This handout concerns a metallopeptidase family protein from Actinomycetes and a 63-residue minibinder made against it.

Target sequence: MPRWRSRAEDFDAAALEAFAEIDQHWHTRLQHLDLAVDMVPRMRLRPGESWPEEVVADGLVPLARLVPAGVDRSGQPTRARLVLFRRPLTRRAPDPDDLRDLIYSVLVELVSQHLEISPDEVESGPDGP

Starting binder sequence, the first baseline: LHPYEYVVEFDYIDPVTGRTYPVRNESKLFLRPDYKDPEQVVRNHAPETRESLIEHVEWLLRQ

A model of the two together, with the target as the first chain:
Amino acid sequence: MPRWRSRAEDFDAAALEAFAEIDQHWHTRLQHLDLAVDMVPRMRLRPGESWPEEVVADGLVPLARLVPAGVDRSGQPTRARLVLFRRPLTRRAPDPDDLRDLIYSVLVELVSQHLEISPDEVESGPDGP
Amino acid sequence: LHPYEYVVEFDYIDPVTGRTYPVRNESKLFLRPDYKDPEQVVRNHAPETRESLIEHVEWLLRQ
Repeated sequence: MPRWRSRAEDFDAAALEAFAEIDQHWHTRLQHLDLAVDMVPRMRLRPGESWPEEVVADGLVPLARLVPAGVDRSGQPTRARLVLFRRPLTRRAPDPDDLRDLIYSVLVELVSQHLEISPDEVESGPDGP
Repeated sequence: LHPYEYVVEFDYIDPVTGRTYPVRNESKLFLRPDYKDPEQVVRNHAPETRESLIEHVEWLLRQ
């Protein structure tokens, strides 16, 4: 009988597949962009505030964020990374096919922010139609 | 991308009440293969995650 994968393993596979779709088009500009998965977001939005463009959210609940390149506390450079929040994404899209589609659309939005191009351009690639 | 997992786990002690709250968070990094020392990158993330978790717990407790 096939070995059952955990929900975390299924999520990771969907995230990597969705990222690979984008990366195949944009690899030369994404070669220093990492991916991360956290269980839950550690961010809160106060009443009257709105999420910055680097956060993709479902209302008050963050789904993912772009963490820009920078430096750590030792002064060492850090690369940009896309952070997916597994529990909110899974709760929004419990069906596996819907989850894959949701993750893809979220990654498109974040890559759009990272590269400063439109989401349609992210999906089409650098050559376009 | 190469997978790396890390766990941040500690007891937060509320300085007002003295109560202890266990905190645990699992994270995954999927790093590009061109890092010279990817395990150092992972080790560097754990302190940042710890700081973020402390801020989050303090925010929840001040509600």

Every structure here is a computer model and every effect on binding is an estimate from such models; none of it has been tested in the laboratory.

## H to R at position 45

What happens when H45, on the binder's helix, becomes arginine? The mutant is predicted to bind about as well as the baseline, so the baseline stays as it is. H45 rests against the target's R81, and R45 still does. The new side chain, however, brings a positive charge close to another positive charge. That repulsion may cancel whatever the longer side chain gains by contact.

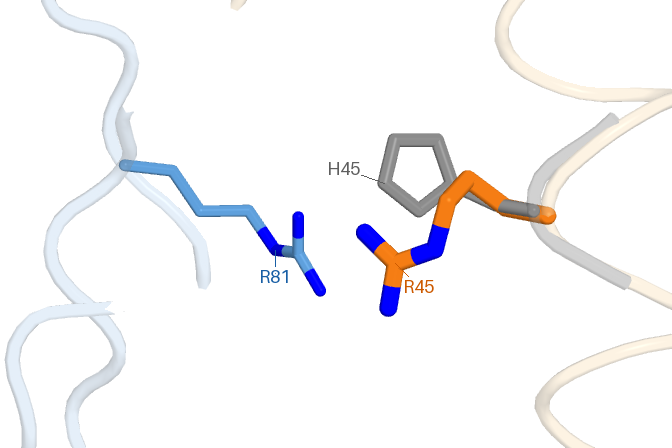
The mutation H to R at position 45, with the old side chain in gray, the new one in orange and the target's R81 in blue. Only one of the repeated predictions is pictured each time, with dashes for its possible hydrogen bonds; the text follows the consensus of the predictions, so the two can differ.

## L to N at position 31

Can L31, in the loop just after the binder's second strand, be swapped for asparagine? This mutation is predicted to weaken binding, and the baseline keeps its leucine. L31 lies against the target's D34. The model cannot place N31 with any certainty, so that contact is no longer dependable. Asparagine is smaller and more polar than leucine, and probably offers less surface to hold the loop in place.

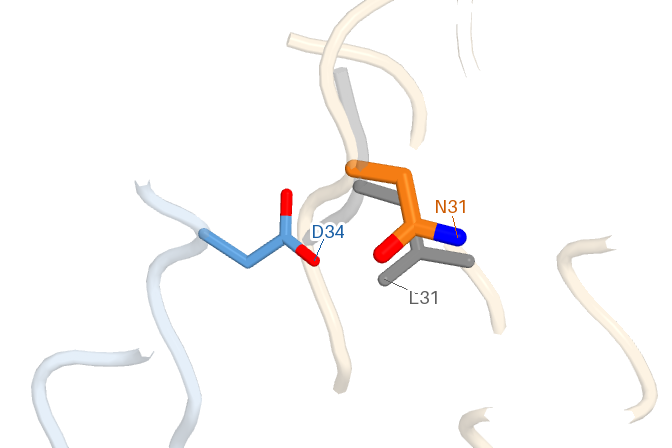
The mutation L to N at position 31, shown beside the target's D34.

## H to W at position 56, with W to H at position 59

Two helix residues trade identities here: does it matter which one is the tryptophan? The double mutant is predicted to be tolerated, with no real change in binding, and it is not carried forward. W56 covers the target's R42, just as H56 does. H59 stays against the target's R44, as W59 does, and adds a hydrogen bond to it. Both aromatic side chains can lie against arginine, which probably explains why the exchange costs so little. Because the mutations come together, a small gain at one position could still hide a small loss at the other.

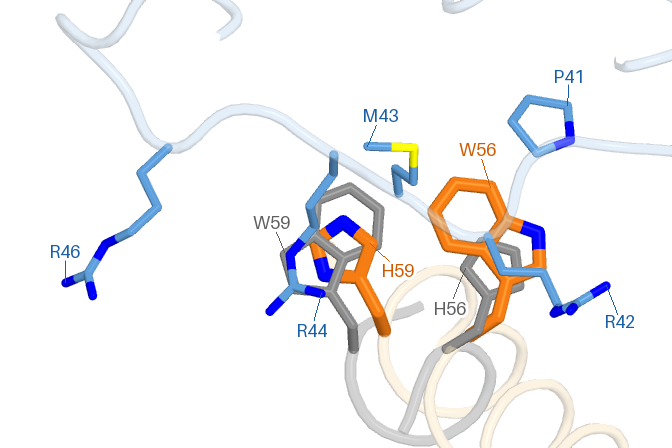
The mutations H to W at position 56 and W to H at position 59, shown near the target's R42 and R44.

## T to Q at position 49, with W to Y at position 59

Does the helix accept a longer polar residue at 49 and a smaller aromatic one at 59? It does: the predicted binding is about the same, and the baseline stands. T49 only grazes the target's R42, and Q49 makes similarly faint contact with R42 and D38. Y59 keeps the place of W59 against the target's R44. Tyrosine is still aromatic, which likely preserves most of what tryptophan does there.

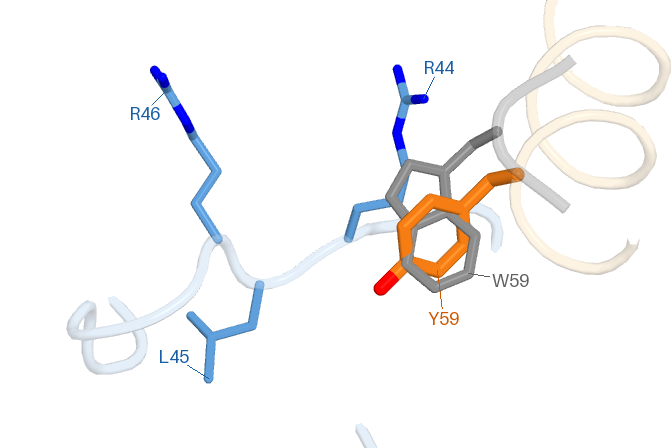
The mutation W to Y at position 59, one of this mutant's two, shown near the target's R44 and L45.

## H to S at position 45, with H to Y at position 56

What do a small residue at 45 and a tyrosine at 56 do to the helix? Together they are predicted to strengthen binding, and this mutant becomes the new baseline. S45 barely reaches the target's R81, so contact is lost there. Y56 spreads over V40, P41 and R42 of the target, where H56 meets only R42. Elsewhere, the binder's N25 gains hydrogen bonds to the backbone of the target's M39 and V40, E26 pairs backbone to backbone with M39, and F30 loses its contact with V37. The larger aromatic ring at 56 is a likely contributor, but the two mutations are not tested apart.

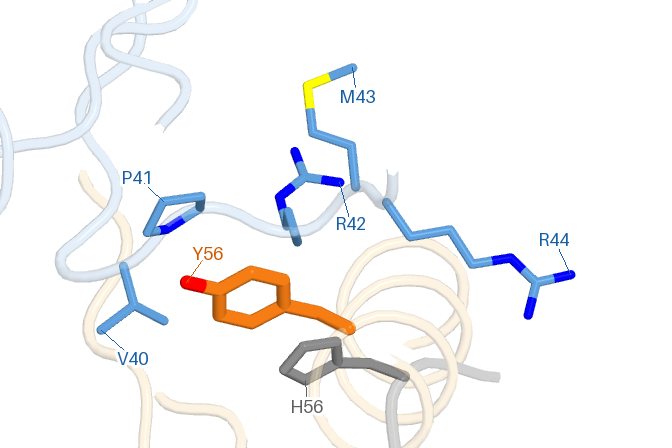
The mutation H to Y at position 56, one of this mutant's two, shown near the target's V40, P41 and R42.

## L to Q at position 1

How does the binder fare if L1, the first residue of its opening loop, turns polar? The mutant is predicted to bind much better, and Q1 joins the baseline. The direct contacts do not explain this: L1 touches the target's L16, F19 and L35, while Q1 keeps only L16. The gains appear farther away, where N25 now lies against the target's D38 and V40, and the binder's W59 against the target's W51. Why a change at the chain's end should go with these shifts is not clear from the model.

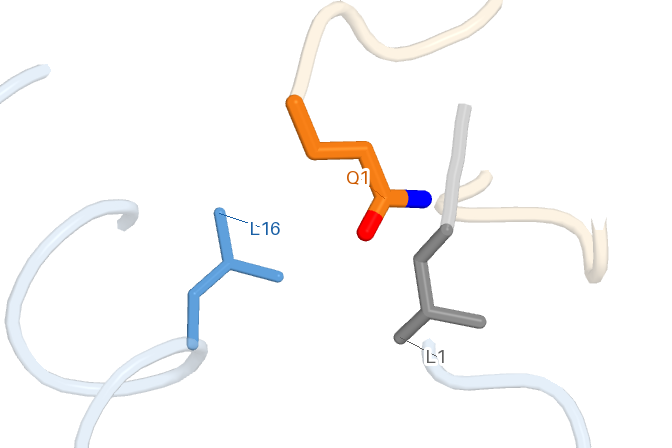
The mutation L to Q at position 1, shown near the target's L16, with the old binder laid onto the new pose.

## L to F at position 53

Is there room for a bigger hydrophobic residue at position 53 on the helix? This mutation is predicted to be very damaging, so L53 stays. L53 packs against the target's R42, but F53 finds no lasting contact with the target, and the whole binder settles differently. Q1 loses the target's L16, and N25 loses both its hydrogen bond to D38 and its packing there. A new hydrogen bond from the binder's D34 to the target's H32 does not make up for this. Phenylalanine is bulkier than leucine, and that extra size may be what the interface cannot absorb.

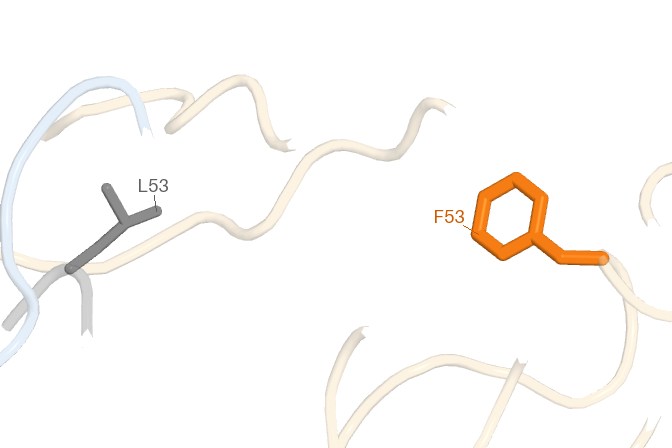
The mutation L to F at position 53, with the old binder laid onto the new pose and no target residue close enough to be drawn.

## N to Y at position 25

Can N25, on the binder's second strand, give way to a large aromatic residue? The mutant is predicted to bind worse, and the baseline keeps N25. Y25 actually adds contacts with the target's R42 and retains its hydrogen bond to D38, but of N25's two hydrogen bonds to the target's backbone, at M39 and V40, only the one at V40 remains. On the helix, E55 gains a salt bridge with the target's R44, while S52 no longer packs on R42 and W59 loses its contacts with L45. Tyrosine's bulk may be upsetting these neighbors, so local gains do not pay off.

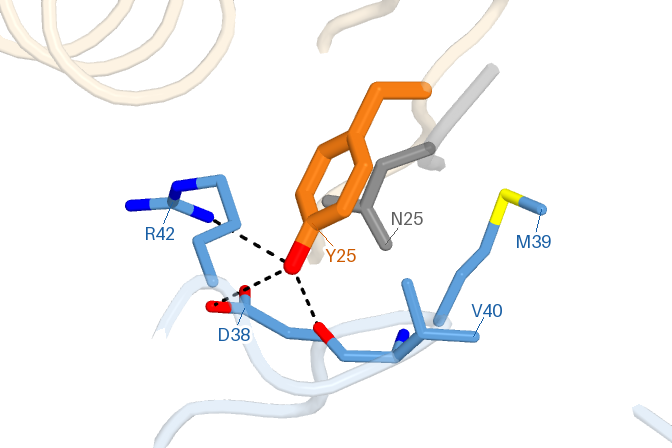
The mutation N to Y at position 25, shown near the target's D38, M39, V40 and R42.

## R to K at position 24, with F to R at position 30

What if one charged strand residue is exchanged for another, while a nearby phenylalanine becomes arginine? This pair is predicted to be very damaging, and neither mutation is kept. R24 has only a faint contact with the target's M39. F30 does much more: it packs among D12, L16 and L35 of the target and pairs with L35 through the backbone. The model places neither K24 nor R30 with confidence. Putting a charge where an aromatic ring meets leucines is the likelier problem, although the pair cannot settle it.

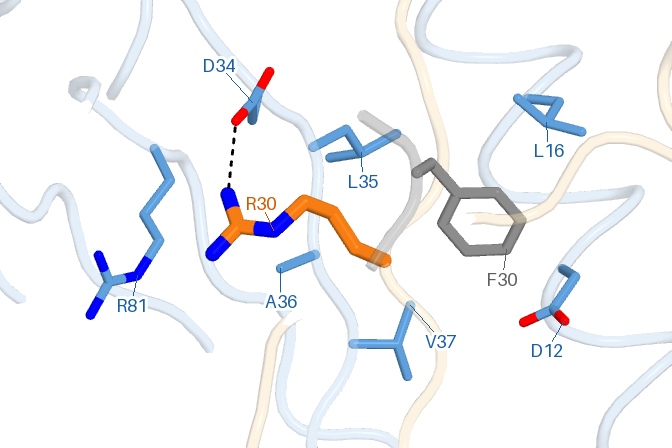
The mutation F to R at position 30, one of this mutant's two, shown near the target's D12, L16 and L35.

## E to K at position 26, with N to D at position 44

Does it help to reverse the charge at 26 on the strand and add a negative charge at 44 on the helix? The double mutant is predicted to bind far worse, and the baseline is unchanged. E26 pairs with the target's M39 through the backbone and packs on it, whereas K26 makes only glancing contacts. N44 has a hydrogen bond to the target's D72, and D44 instead sets two negative charges close together. N25, S52 and L53 also lose contacts with the target. Repulsion at D72 probably contributes, but the share of each mutation is unknown.

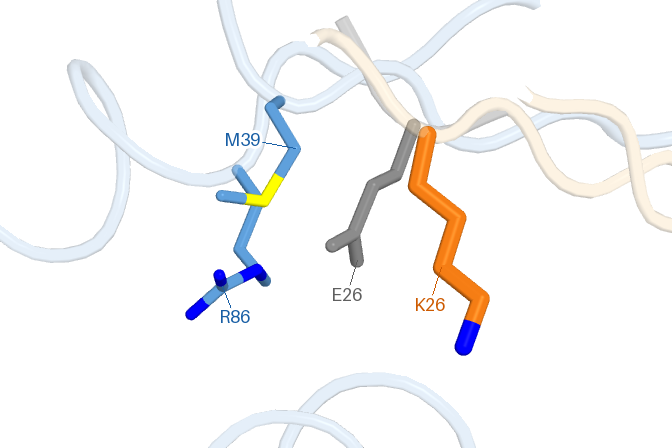
The mutation E to K at position 26, one of this mutant's two, shown near the target's M39 and R86.

## E to D at position 26, with E to K at position 51

Now 26 keeps its negative charge on a shorter side chain, while 51 on the helix switches from negative to positive: what follows? The pair is predicted to be advantageous, and both mutations enter the baseline. D26 keeps the backbone pairing with the target's M39, though not the packing. K51 gives up the salt bridge that E51 makes with the target's R73 and touches nothing steadily, as like charges would lead one to expect. In return, R24 packs on M39, E55 forms a salt bridge with the target's R44, and Y56 regains V40; W59 lets go of W51. The credit cannot be divided between the two.

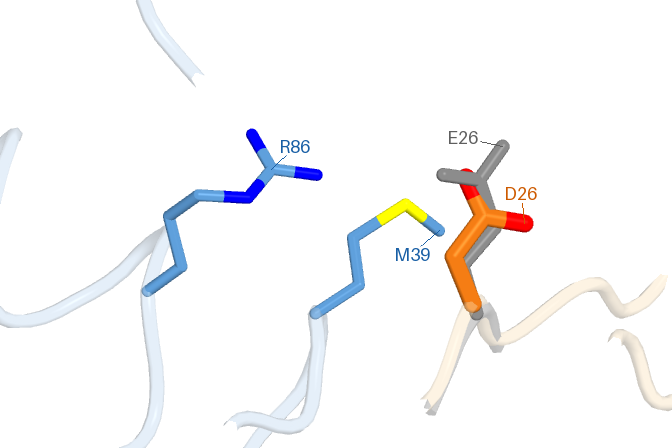
The mutation E to D at position 26, one of this mutant's two, shown near the target's M39 and R86.

## N to D at position 25, with E to Q at position 55

Can N25 take on a charge while E55, on the helix, loses one? Together these mutations are predicted to weaken binding severely, and the baseline holds. N25 makes hydrogen bonds to the target's D38 and to the backbone of M39 and V40, and E55 forms a salt bridge with R44. Neither D25 nor Q55 is placed reliably. Aspartate would face the like charge of D38, and glutamine cannot form a salt bridge, so either change could plausibly do harm.

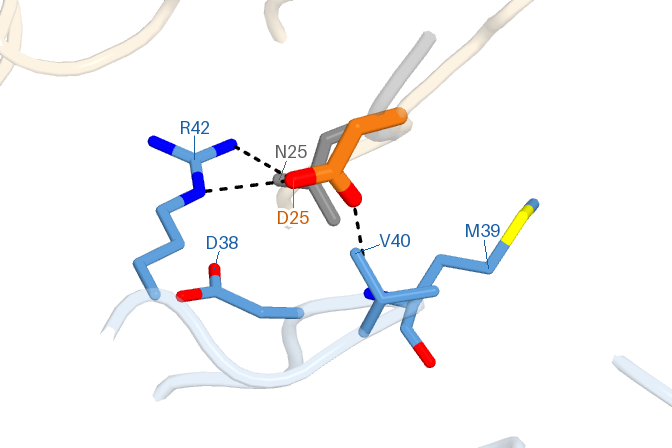
The mutation N to D at position 25, one of this mutant's two, shown near the target's D38, M39 and V40.

## E to K at position 55, with Y to L at position 56

What becomes of two neighboring helix residues when the first flips its charge and the second loses its aromatic ring? The mutant is predicted to bind far worse, and E55 and Y56 remain. E55 is the partner of the target's R44, and Y56 covers V40, P41 and R42. The model gives no dependable position for K55 or L56. A lysine facing R44 should be repelled, which may account for part of the loss; the rest could come from position 56.

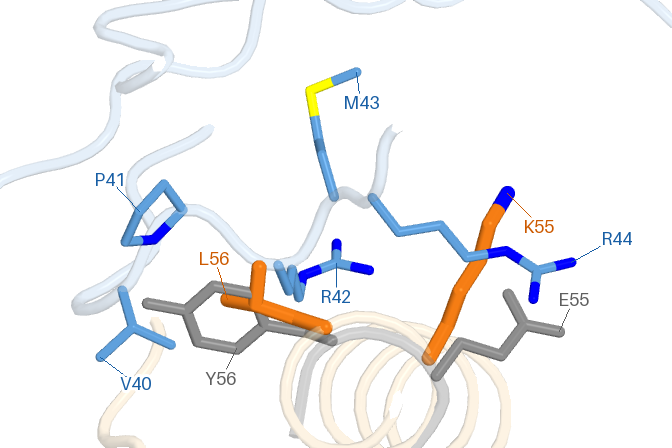
The mutations E to K at position 55 and Y to L at position 56, shown near the target's V40, P41, R42 and R44, with the mutant laid onto the earlier design's pose.

## K to I at position 28

Does K28, in the middle of the second strand, need its charge? Apparently so: this single mutation is predicted to be severely damaging, and the baseline keeps its lysine. I28 still packs on the target's D12 and still pairs with V37 through the backbone. What disappears is the salt bridge to D12, which an uncharged side chain cannot make. Contacts from Q1, R24 and N25 to the target's L16, M39 and D38 go too. The lost charge pair is the most direct explanation.

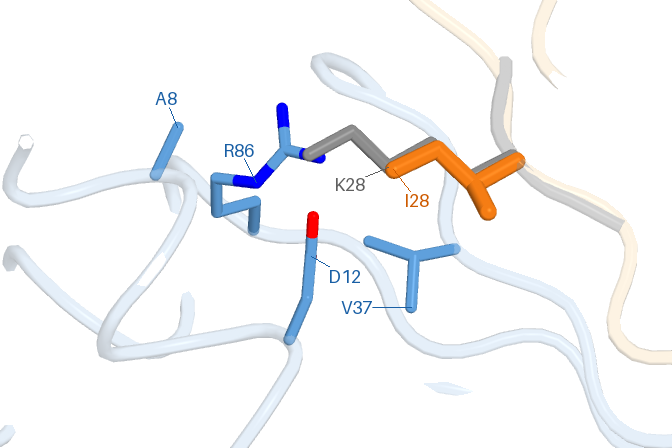
The mutation K to I at position 28, shown near the target's D12 and V37.

## N to M at position 25, with R to I at position 32

How does the binder cope when a strand residue and a loop residue both turn hydrophobic? Poorly: the double mutant is predicted to bind far worse, and it is set aside. N25 has its hydrogen bonds to D38, M39 and V40 of the target. R32 holds a salt bridge with D23, hydrogen bonds to the backbone of L30 and L33, and contacts with F19 and Q31. Neither M25 nor I32 has a trustworthy position in the model. Isoleucine cannot replace arginine's charge, a probable part of the loss, though the mutations are not separated.

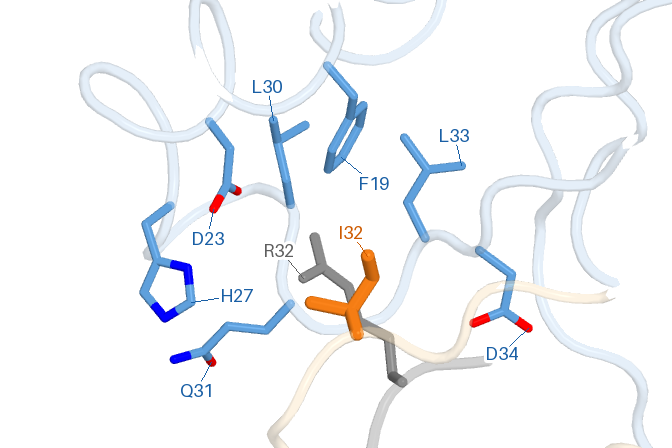
The mutation R to I at position 32, one of this mutant's two, shown near the target's F19, D23, L30 and L33.

## D to L at position 26, with S to Q at position 52

Will the strand accept a hydrophobic residue at 26 while the helix takes a longer polar one at 52? The prediction is a large loss of binding, and the baseline keeps D26 and S52. Yet L26 retains the backbone pairing with the target's M39, and Q52 retains both its hydrogen bond to R42 and its packing there. T49 even gains a hydrogen bond to R42. The visible losses are R24's contact with M39 and N25's packing on D38 and V40. These seem modest for so large an effect, so the contacts leave much of it unexplained.

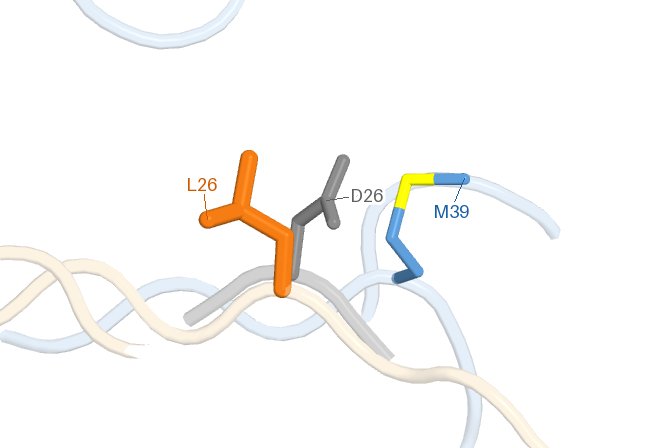
The mutation D to L at position 26, one of this mutant's two, shown near the target's M39.

## The best design

The best design is the baseline as it now stands, with Q1, D26, S45, K51 and Y56 in place of the original residues. It is predicted to bind far better than the starting binder.

Final binder sequence: QHPYEYVVEFDYIDPVTGRTYPVRNDSKLFLRPDYKDPEQVVRNSAPETRKSLIEYVEWLLRQ

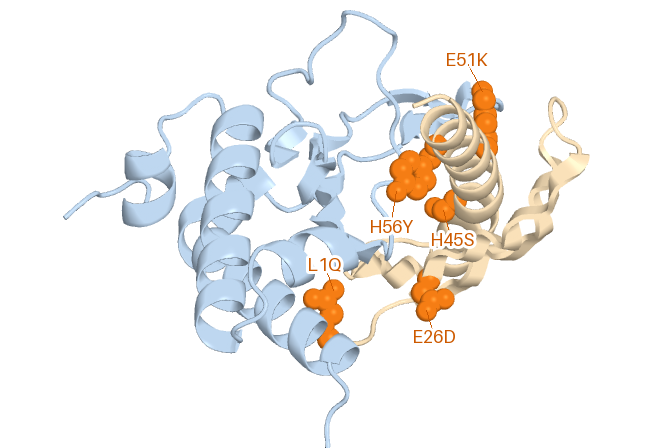
The whole final complex, with the target in pale blue, the binder in pale orange and the side chains that differ from the start as orange spheres.

## What this target wants from a binder

The predictions favor a second strand that pairs with the target's L35, V37 and M39 and carries the right side chains. Position 28 wants a positive charge for D12, the clearest single lesson here. Position 25 favors a compact, polar asparagine: tyrosine alone is worse, and aspartate and methionine fail in pairs. Position 26 does well with a short acidic residue, while lysine and leucine appear only in failing pairs. Position 30 probably needs its aromatic ring against L16 and L35.

In the loop that follows, leucine at 31 is favored over asparagine, and arginine at 32 probably matters for its link to D23.

The helix faces an arginine-rich stretch, R42 and R44. Leucine fits at 53, where phenylalanine does not. An acidic residue at 55 and an aromatic one at 56 look favorable, though their replacements are tested only in pairs. Position 59 accepts different aromatic residues, and 45 seems forgiving.

At the start of the chain, glutamine is strongly favored over leucine, for reasons the contacts do not show. Above all, the predictions advise against removing charges that have an opposite partner on the target, placing like charges together, and forcing bulk into positions 25 and 53.